Interviewer: A greasy patch with a tryptophan in it, ringed by lysines, arginines and glutamates: that is the site we want to cover on a Panacea domain-containing protein from Rheinheimera. What chemical problem does it pose for a 94-residue minibinder?

Designer: The binder has to bury oily side chains against the patch and also answer charges of both signs around it. A charge left without a partner is costly, and so is a greasy side chain left in water. One caution: the structures and binding effects we discuss are all computed, and none is measured.

Interviewer: Here are the two starting sequences.
Target: MYSETRAAQMAAFMLQLHGGRMPYLKLIKLMYLAERKAMALWGESITGDSFVAMTRGPVLSQTYDLIKTGSRYPVEKGWEYYVKDEANHEVSLARAVDDDDFADLSLAETDILENIFSEFGAKDQWQLVDYTHDGNCPEWRDPDGSSLPIRPQDIFIALTNDVNKAAKLTDRYRENLQLKEQKRKIL
Starting binder, our first baseline: GLEELSDEIDELAAEAASRMIKGEDYRETFEKLLKKLNIFKKAVSPDEAKKKLLYAKVVIQDGYSQARLPIEVKEEIAEGLNKIEEEILAAENN

Predicted starting complex, target first:
Amino acid sequence: MYSETRAAQMAAFMLQLHGGRMPYLKLIKLMYLAERKAMALWGESITGDSFVAMTRGPVLSQTYDLIKTGSRYPVEKGWEYYVKDEANHEVSLARAVDDDDFADLSLAETDILENIFSEFGAKDQWQLVDYTHDGNCPEWRDPDGSSLPIRPQDIFIALTNDVNKAAKLTDRYRENLQLKEQKRKIL
Amino acid sequence: GLEELSDEIDELAAEAASRMIKGEDYRETFEKLLKKLNIFKKAVSPDEAKKKLLYAKVVIQDGYSQARLPIEVKEEIAEGLNKIEEEILAAENN
Repeated sequence: MYSETRAAQMAAFMLQLHGGRMPYLKLIKLMYLAERKAMALWGESITGDSFVAMTRGPVLSQTYDLIKTGSRYPVEKGWEYYVKDEANHEVSLARAVDDDDFADLSLAETDILENIFSEFGAKDQWQLVDYTHDGNCPEWRDPDGSSLPIRPQDIFIALTNDVNKAAKLTDRYRENLQLKEQKRKIL
Repeated sequence: GLEELSDEIDELAAEAASRMIKGEDYRETFEKLLKKLNIFKKAVSPDEAKKKLLYAKVVIQDGYSQARLPIEVKEEIAEGLNKIEEEILAAENN
């Protein structure tokens, strides 16, 4: 289940680490790499977003739509509360942030964001695109001018290099999503 | 009675999930949950057993997801519940 508020807080966290403004292509790559790390550590995503292969590398599907078109159904303290469009294909913090603005993110999740930024934050957007193309994200395939889904199994295969282990992780991932949907109906 | 056992299962699932989220030792509580589910599934219809198990799985999954437990630990927990599900389905096909 996608959480716009968690996505907005992740984006705001990355933006504050970078000085409040960055190319949106850089932002989405940093967020993708953070989600990929959560998949590696916990077998779950931070935001519940889906993954898509685009020409300029992998993206988080619904978060990318928020960047490009904004929120169709705005939520309280959602994307536009924290992130605004800028010239030259950049995005910036819409407001000053402090620790209270990240209350939906655990310490473990903000640790991932800090570690991803420490490793990748000095790269510009094109270096990040190259990183994702150069075999570091084997789940990405060139979509030949369109887009292709990146399924959870593709990520787990890339992370484990073991089809059987990836299948078990994928089954767990899908069951967890199903149980979260059942929680809404049962609880 | 069966109602008391059903309530006890719900309480054990909630306690185990709470312990996971708080970083406390949940394993004894979780093992008790599995034992009570095994007793319950033998005393009720397969449909009733499936419903109680689904409720327990939802509560436990919420707990270990919020706790951000490592993949290996989550697999161990899920496997325990899924073994009970397999036994319910096998009995249903008898």

Interviewer: The first round pairs L54S, on the binder's helix 3, with N82Q, on helix 4. I'm tempted to drop the pair from the panel. Would that mean missing a better predicted binder?

Designer: No, drop it; predicted binding declines, and the baseline stays. Leu54 lightly touches the target's Leu179, Gln182 and Ile186, while Ser54 holds no steady contact. Asn82 hydrogen-bonds to the target's Glu175, but Gln82 only grazes Arg172. Serine is probably too small and polar for that greasy spot, though the two changes aren't separated.

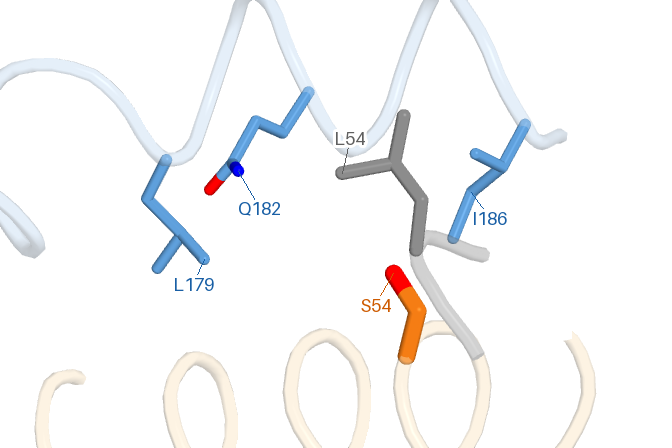
L54S beside the target's Leu179, Gln182 and Ile186, with the old side chain in gray, the new one in orange and the target's residues in blue. Each close-up shows one of several predicted models, with close polar atoms joined by dashes; the discussion ignores those that don't recur across predictions.

Interviewer: Next is E75Q alone, on helix 4. In the computational model, does it tighten or loosen the complex with the target?

Designer: It loosens the complex, by a large margin, so the baseline is unchanged. Glu75 packs against the target's Arg172 and forms a salt bridge with it. With Gln75 the model no longer settles on a trustworthy complex. Glutamine is nearly the same size but neutral, so the missing negative charge is the likely reason.

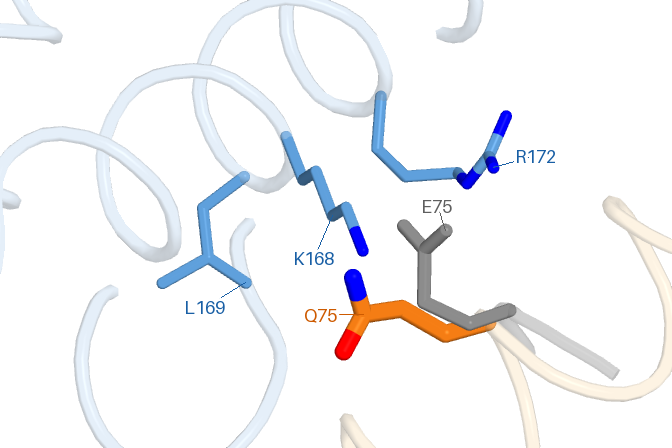
E75Q near the target's Lys168, Leu169 and Arg172.

Interviewer: The following round combines L54M and Y55F, neighbours on helix 3. Is the double variant predicted to be a stronger or weaker binder than the baseline?

Designer: Weaker, so neither is carried forward. Met54 packs on the target's Gln182 but loses Leu54's light touches on Leu179 and Ile186. Tyr55 packs on the target's Ile186 and Leu187; Phe55 keeps only Ile186. The lost greasy contact may explain the decline, but the round can't say which substitution matters more.

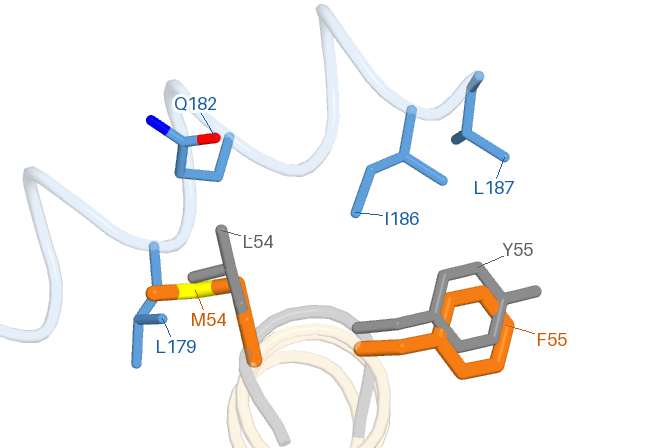
L54M and Y55F near the target's Leu179, Gln182, Ile186 and Leu187.

Interviewer: Now R68K, in a loop, comes with E79M, on helix 4. Is this a predicted gain-of-affinity pair?

Designer: No, predicted affinity falls sharply, and the baseline holds. Arg68 packs on the target's Trp42 and forms salt bridges with Glu44 and Glu109, despite sitting close to the like-charged Arg6. Glu79 only brushes Arg172. The model finds no reliable pose for the pair. Lysine keeps the positive charge but lacks arginine's broad, flat end group, which may matter here; E79M could equally contribute.

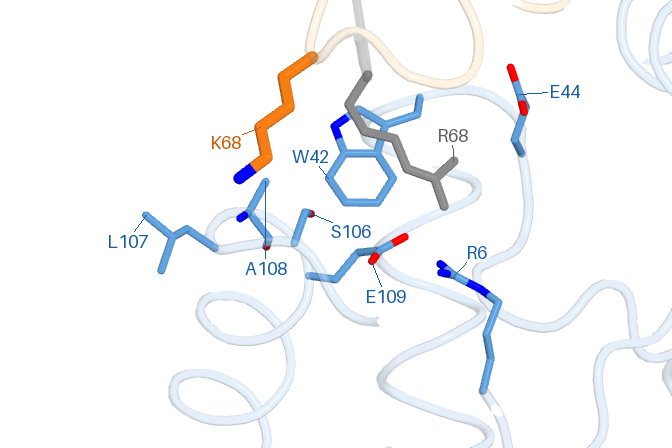
R68K, laid onto the earlier design's pose, near the target's Arg6, Trp42, Glu44, Ser106, Leu107, Ala108 and Glu109.

Interviewer: Back on helix 3, L54Y joins K57I. I'm tempted to drop this one too. Would we miss a better predicted binder?

Designer: No, drop it; predicted binding is far worse. Lys57 packs on the target's Leu179 and pairs its charge with Glu175. Isoleucine can't make that salt bridge, a plausible part of the trouble. Tyr54 is also much bulkier than Leu54, and with no dependable pose for the pair, the blame can't be divided.

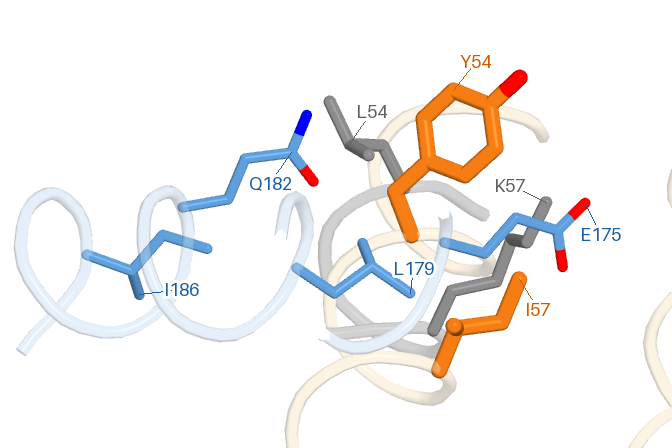
L54Y and K57I near the target's Glu175, Leu179, Gln182 and Ile186.

Interviewer: Then Y64L, on helix 3, with E79L, on helix 4. Does the pair tighten or loosen the modelled complex?

Designer: It loosens it badly, and the baseline stays. Tyr64 hydrogen-bonds to the target's Asn176, which a leucine side chain cannot do. Glu79 only skims Arg172 in this baseline, but Leu79 also removes a negative charge. Again the model gives no pose worth trusting, so the two effects remain tangled.

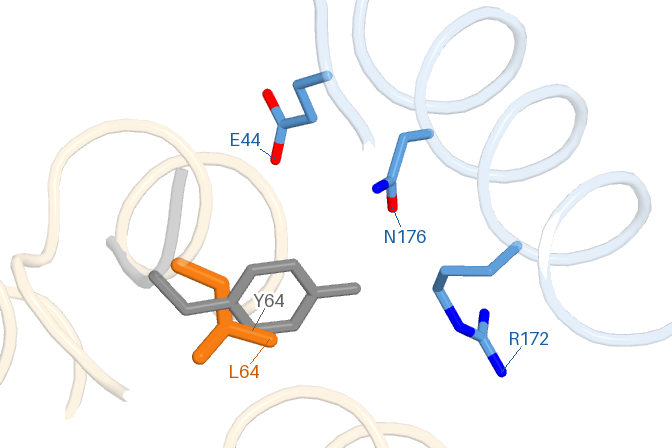
Y64L, laid onto the earlier design's pose, near the target's Glu44, Arg172 and Asn176.

Interviewer: This round has V59I, on helix 3, and A78V, on helix 4. Is the variant predicted to be stronger or weaker than the baseline?

Designer: Stronger, so both substitutions enter the new baseline. Val59 lightly touches the target's Leu187, while Ile59 has no steady contact. Residue 78 packs on Arg172 before and after, and the larger valine may cover more of that side chain. Elsewhere, Gln61 loses its packing on Asn176, and Glu85 no longer sits near the like-charged Glu175. The gain belongs to the pair.

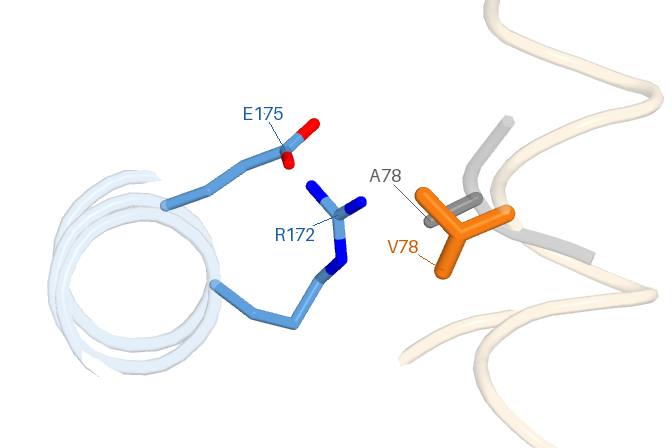
A78V near the target's Arg172 and Glu175.

Interviewer: On that new baseline, we try L54K with E75D. Is it a predicted gain-of-affinity combination?

Designer: No, it reduces predicted affinity by a lot, and we keep the baseline. Leu54 now packs on the target's Gln182 and Ile186; Lys54 swaps that for a hydrogen bond to Gln182. Asp75 makes salt bridges with Lys168 and Arg172, but loses Glu75's packing on Lys168. A charged lysine probably suits the spot beside Ile186 poorly, though E75D may share the blame.

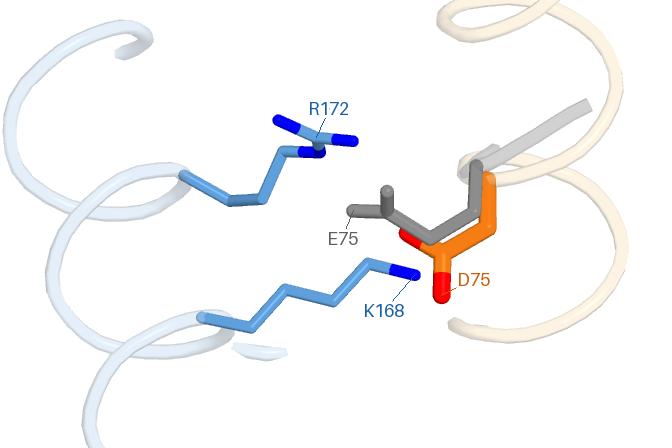
E75D near the target's Lys168 and Arg172.

Interviewer: Q61S, on helix 3, comes by itself. I'm tempted to leave it out. Would that cost us a better predicted binder?

Designer: Yes, keep it; it is predicted to bind better, and it joins the baseline. Gln61 packs on the target's Leu179 and Lys180, while Ser61 touches only Leu179. Nearby, Ser65 gains a hydrogen bond to Asn176 as Tyr64 loses its own. These contacts don't clearly explain the gain, but a long polar side chain seems unnecessary here.

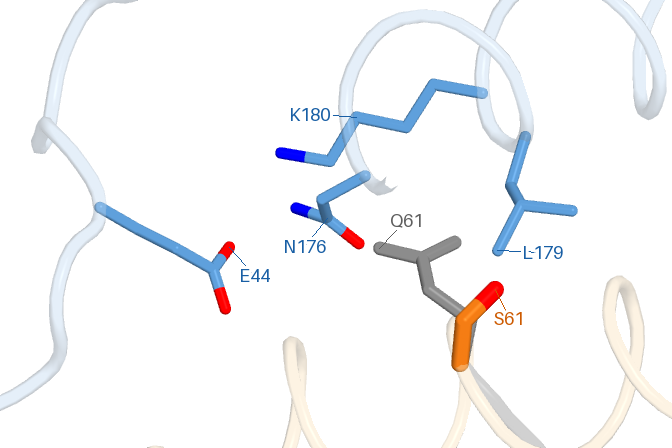
Q61S near the target's Glu44, Asn176, Leu179 and Lys180.

Interviewer: Now L69I, a single substitution in the loop. Does it tighten or loosen the modelled complex?

Designer: It loosens it, so Leu69 stays. Either side chain makes only marginal contact with the target's Trp42, so the contacts don't explain the decline.

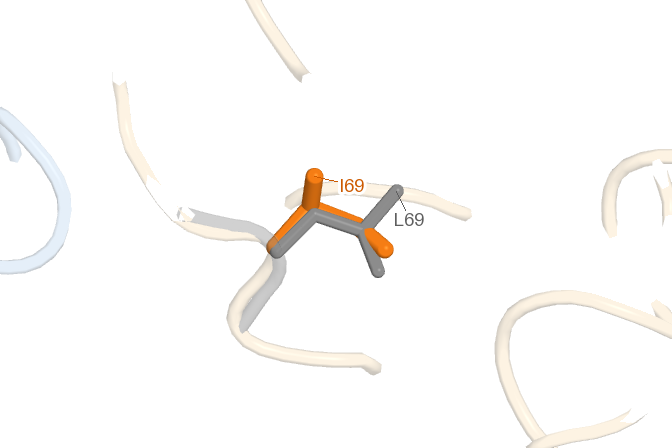
L69I in the binder's loop, with no target residue close enough to be drawn.

Interviewer: Next, Y55M on helix 3 with E75Y on helix 4. Predicted stronger or weaker than the baseline?

Designer: Much weaker, and the baseline stands. Met55 keeps the packing on the target's Ile186 but loses Leu187. Tyr75 packs on Leu169 and Arg172 and hydrogen-bonds to Leu169's backbone, yet gives up Glu75's salt bridges with Lys168 and Arg172. Glu79's salt bridge with Lys168 and Ser65's hydrogen bond to Asn176 disappear too. New contacts probably don't repay the lost charge pairing.

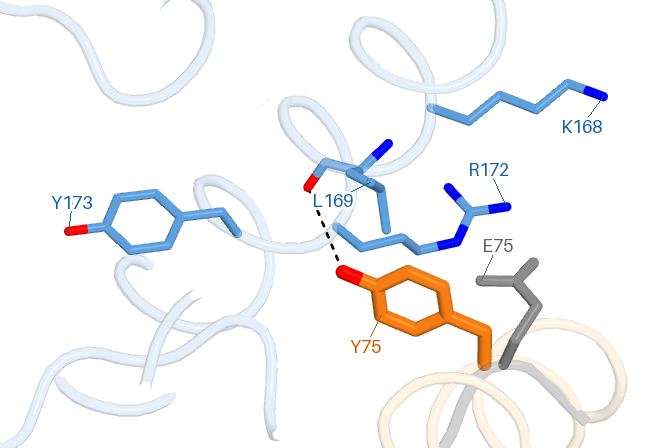
E75Y near the target's Lys168, Leu169, Arg172 and Tyr173.

Interviewer: Two helix 4 positions change together: I71E and E75L. Is affinity predicted to improve?

Designer: No, it drops severely, with no credible pose, and neither is kept. Ile71 packs on the target's Leu41, Trp42, Gly43 and Leu169, and its backbone hydrogen-bonds with Leu41's. The pair puts a charge where the site is greasy and grease where it is charged, which likely hurts on both counts.

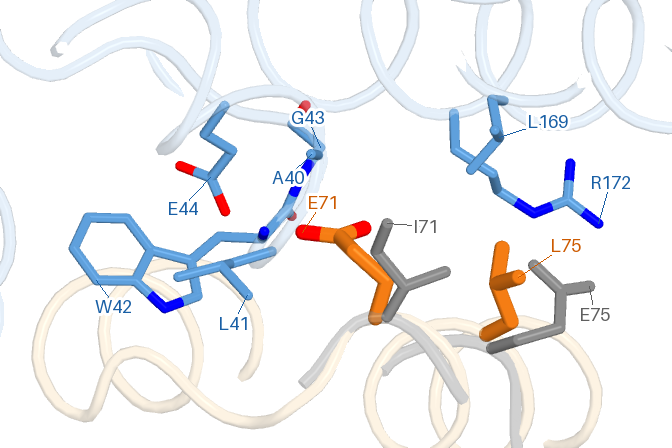
I71E and E75L, laid onto the earlier design's pose, near the target's Ala40, Leu41, Trp42, Gly43, Glu44, Leu169 and Arg172.

Interviewer: Then L69A, in the loop, with K74R, on helix 4. If I dropped the pair, would I miss a better predicted binder?

Designer: Yes, keep it; predicted binding improves, and both enter the baseline. Ala69 still only grazes the target's Trp42. Arg74 keeps Lys74's salt bridge with Glu44 and its hydrogen bond to Trp42's backbone, and adds packing on Trp42. Arginine's flat end group suits an aromatic neighbour, a likely benefit, even though Ser65 loses its bond to Asn176 and Arg68 its packing on Ala108. L69A's share is unknown.

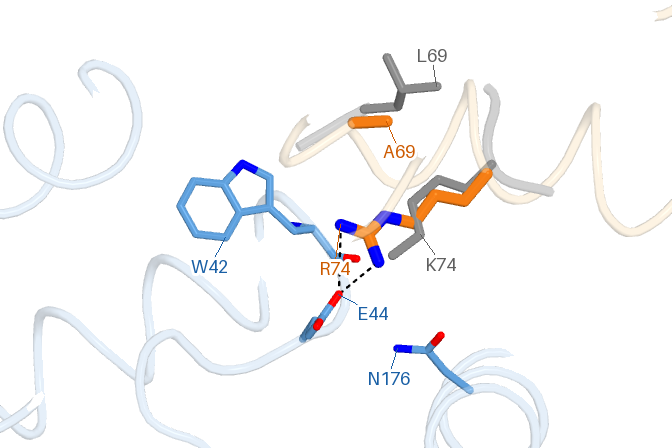
L69A and K74R near the target's Trp42, Glu44 and Asn176.

Interviewer: D62V, on helix 3, now joins E75P, on helix 4. Does the modelled complex tighten or loosen?

Designer: It loosens greatly, and the baseline is untouched. Val62 still packs on the target's Lys183 but loses Asp62's salt bridge with it. Pro75 packs on Arg172, without Glu75's salt bridges to Lys168 and Arg172. Lys57, Ile59 and Ser65 each gain a contact, evidently not enough. Proline also fits poorly inside a helix, which may add to the damage.

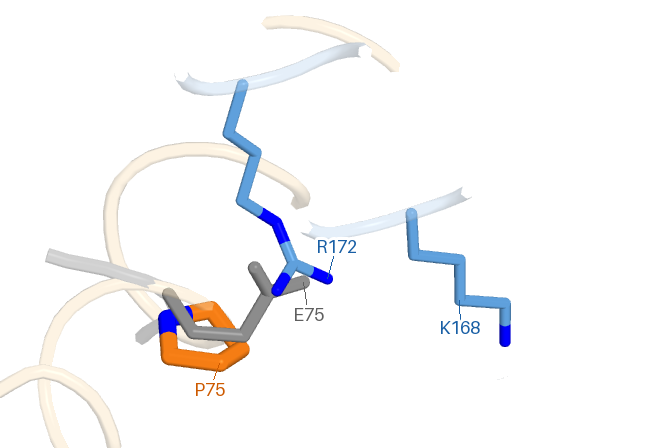
E75P near the target's Lys168 and Arg172.

Interviewer: I71M stands alone this time. Stronger or weaker than the baseline, by prediction?

Designer: Far weaker, so Ile71 remains. Met71 still packs on the target's Trp42 and Leu169, but loses Leu41 and Gly43, along with the backbone hydrogen bond to Leu41. Lys57 and Arg68 pick up contacts elsewhere. Both side chains are greasy, so shape is the likelier issue.

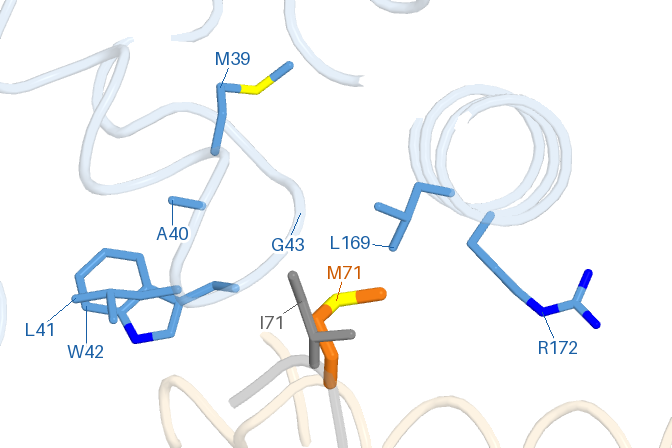
I71M near the target's Met39, Ala40, Leu41, Trp42, Gly43, Leu169 and Arg172.

Interviewer: And E75D with E79Y, both on helix 4: a predicted gain of affinity?

Designer: No, predicted affinity declines, and the baseline stays. Asp75 keeps both salt bridges, with the target's Lys168 and Arg172, but not the packing on Lys168. Tyr79 finds no steady contact, whereas Glu79 pairs with Lys168. Losing that negative charge is a plausible cause, with E75D possibly adding to it.

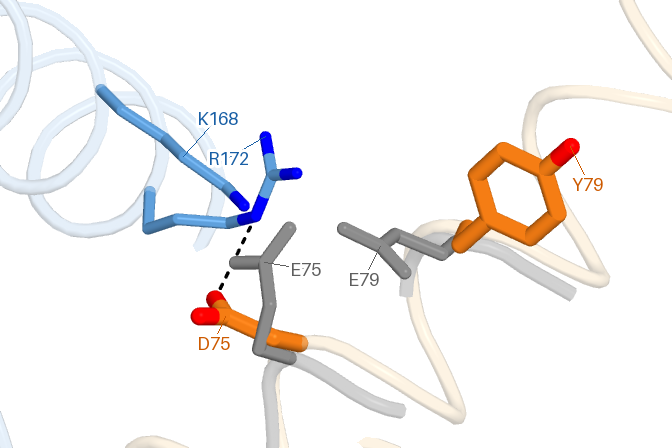
E75D and E79Y near the target's Lys168 and Arg172.

Interviewer: So which design finishes on top?

Designer: The baseline set by L69A and K74R, which also carries V59I, A78V and Q61S. It is predicted to be far better than the start, with a confidently modelled interface.
Final binder: GLEELSDEIDELAAEAASRMIKGEDYRETFEKLLKKLNIFKKAVSPDEAKKKLLYAKVIISDGYSQARAPIEVREEIVEGLNKIEEEILAAENN

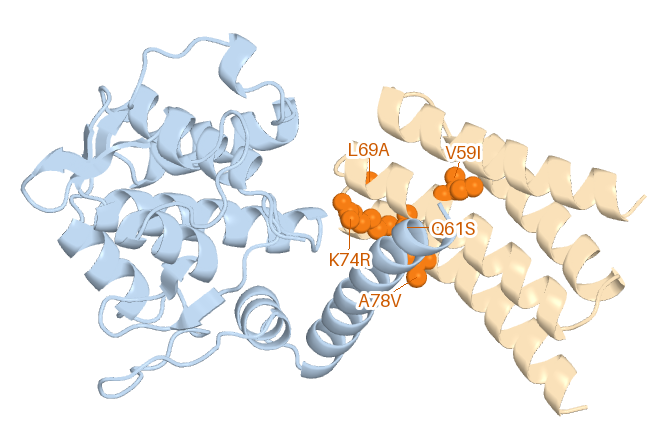
The whole final complex, with the target in pale blue, the binder in pale orange and the side chains that differ from the start as orange spheres.

Interviewer: What does this target want from a binder?

Designer: The predictions favor a greasy, well-shaped residue at 71, against the target's Leu41, Trp42 and Leu169; isoleucine beats methionine there on its own. They favor glutamate at 75, facing Lys168 and Arg172. Neutral glutamine fails alone, and every other replacement fails in company, including aspartate, which keeps the charge.

Arginine looks good at 74, beside Trp42 and Glu44, and at 68, between Glu44 and Glu109, though both were tested only in pairs. The same doubt covers leucine at 54 and tyrosine at 55 near Ile186, and the charges of Lys57, Asp62 and Glu79. Serine at 61 is favored on its own evidence; valine at 78 is favored only together with V59I.

What to avoid is stripping charge from the salt bridges, putting charge into the greasy patch, or trusting a new contact to make up for a lost one.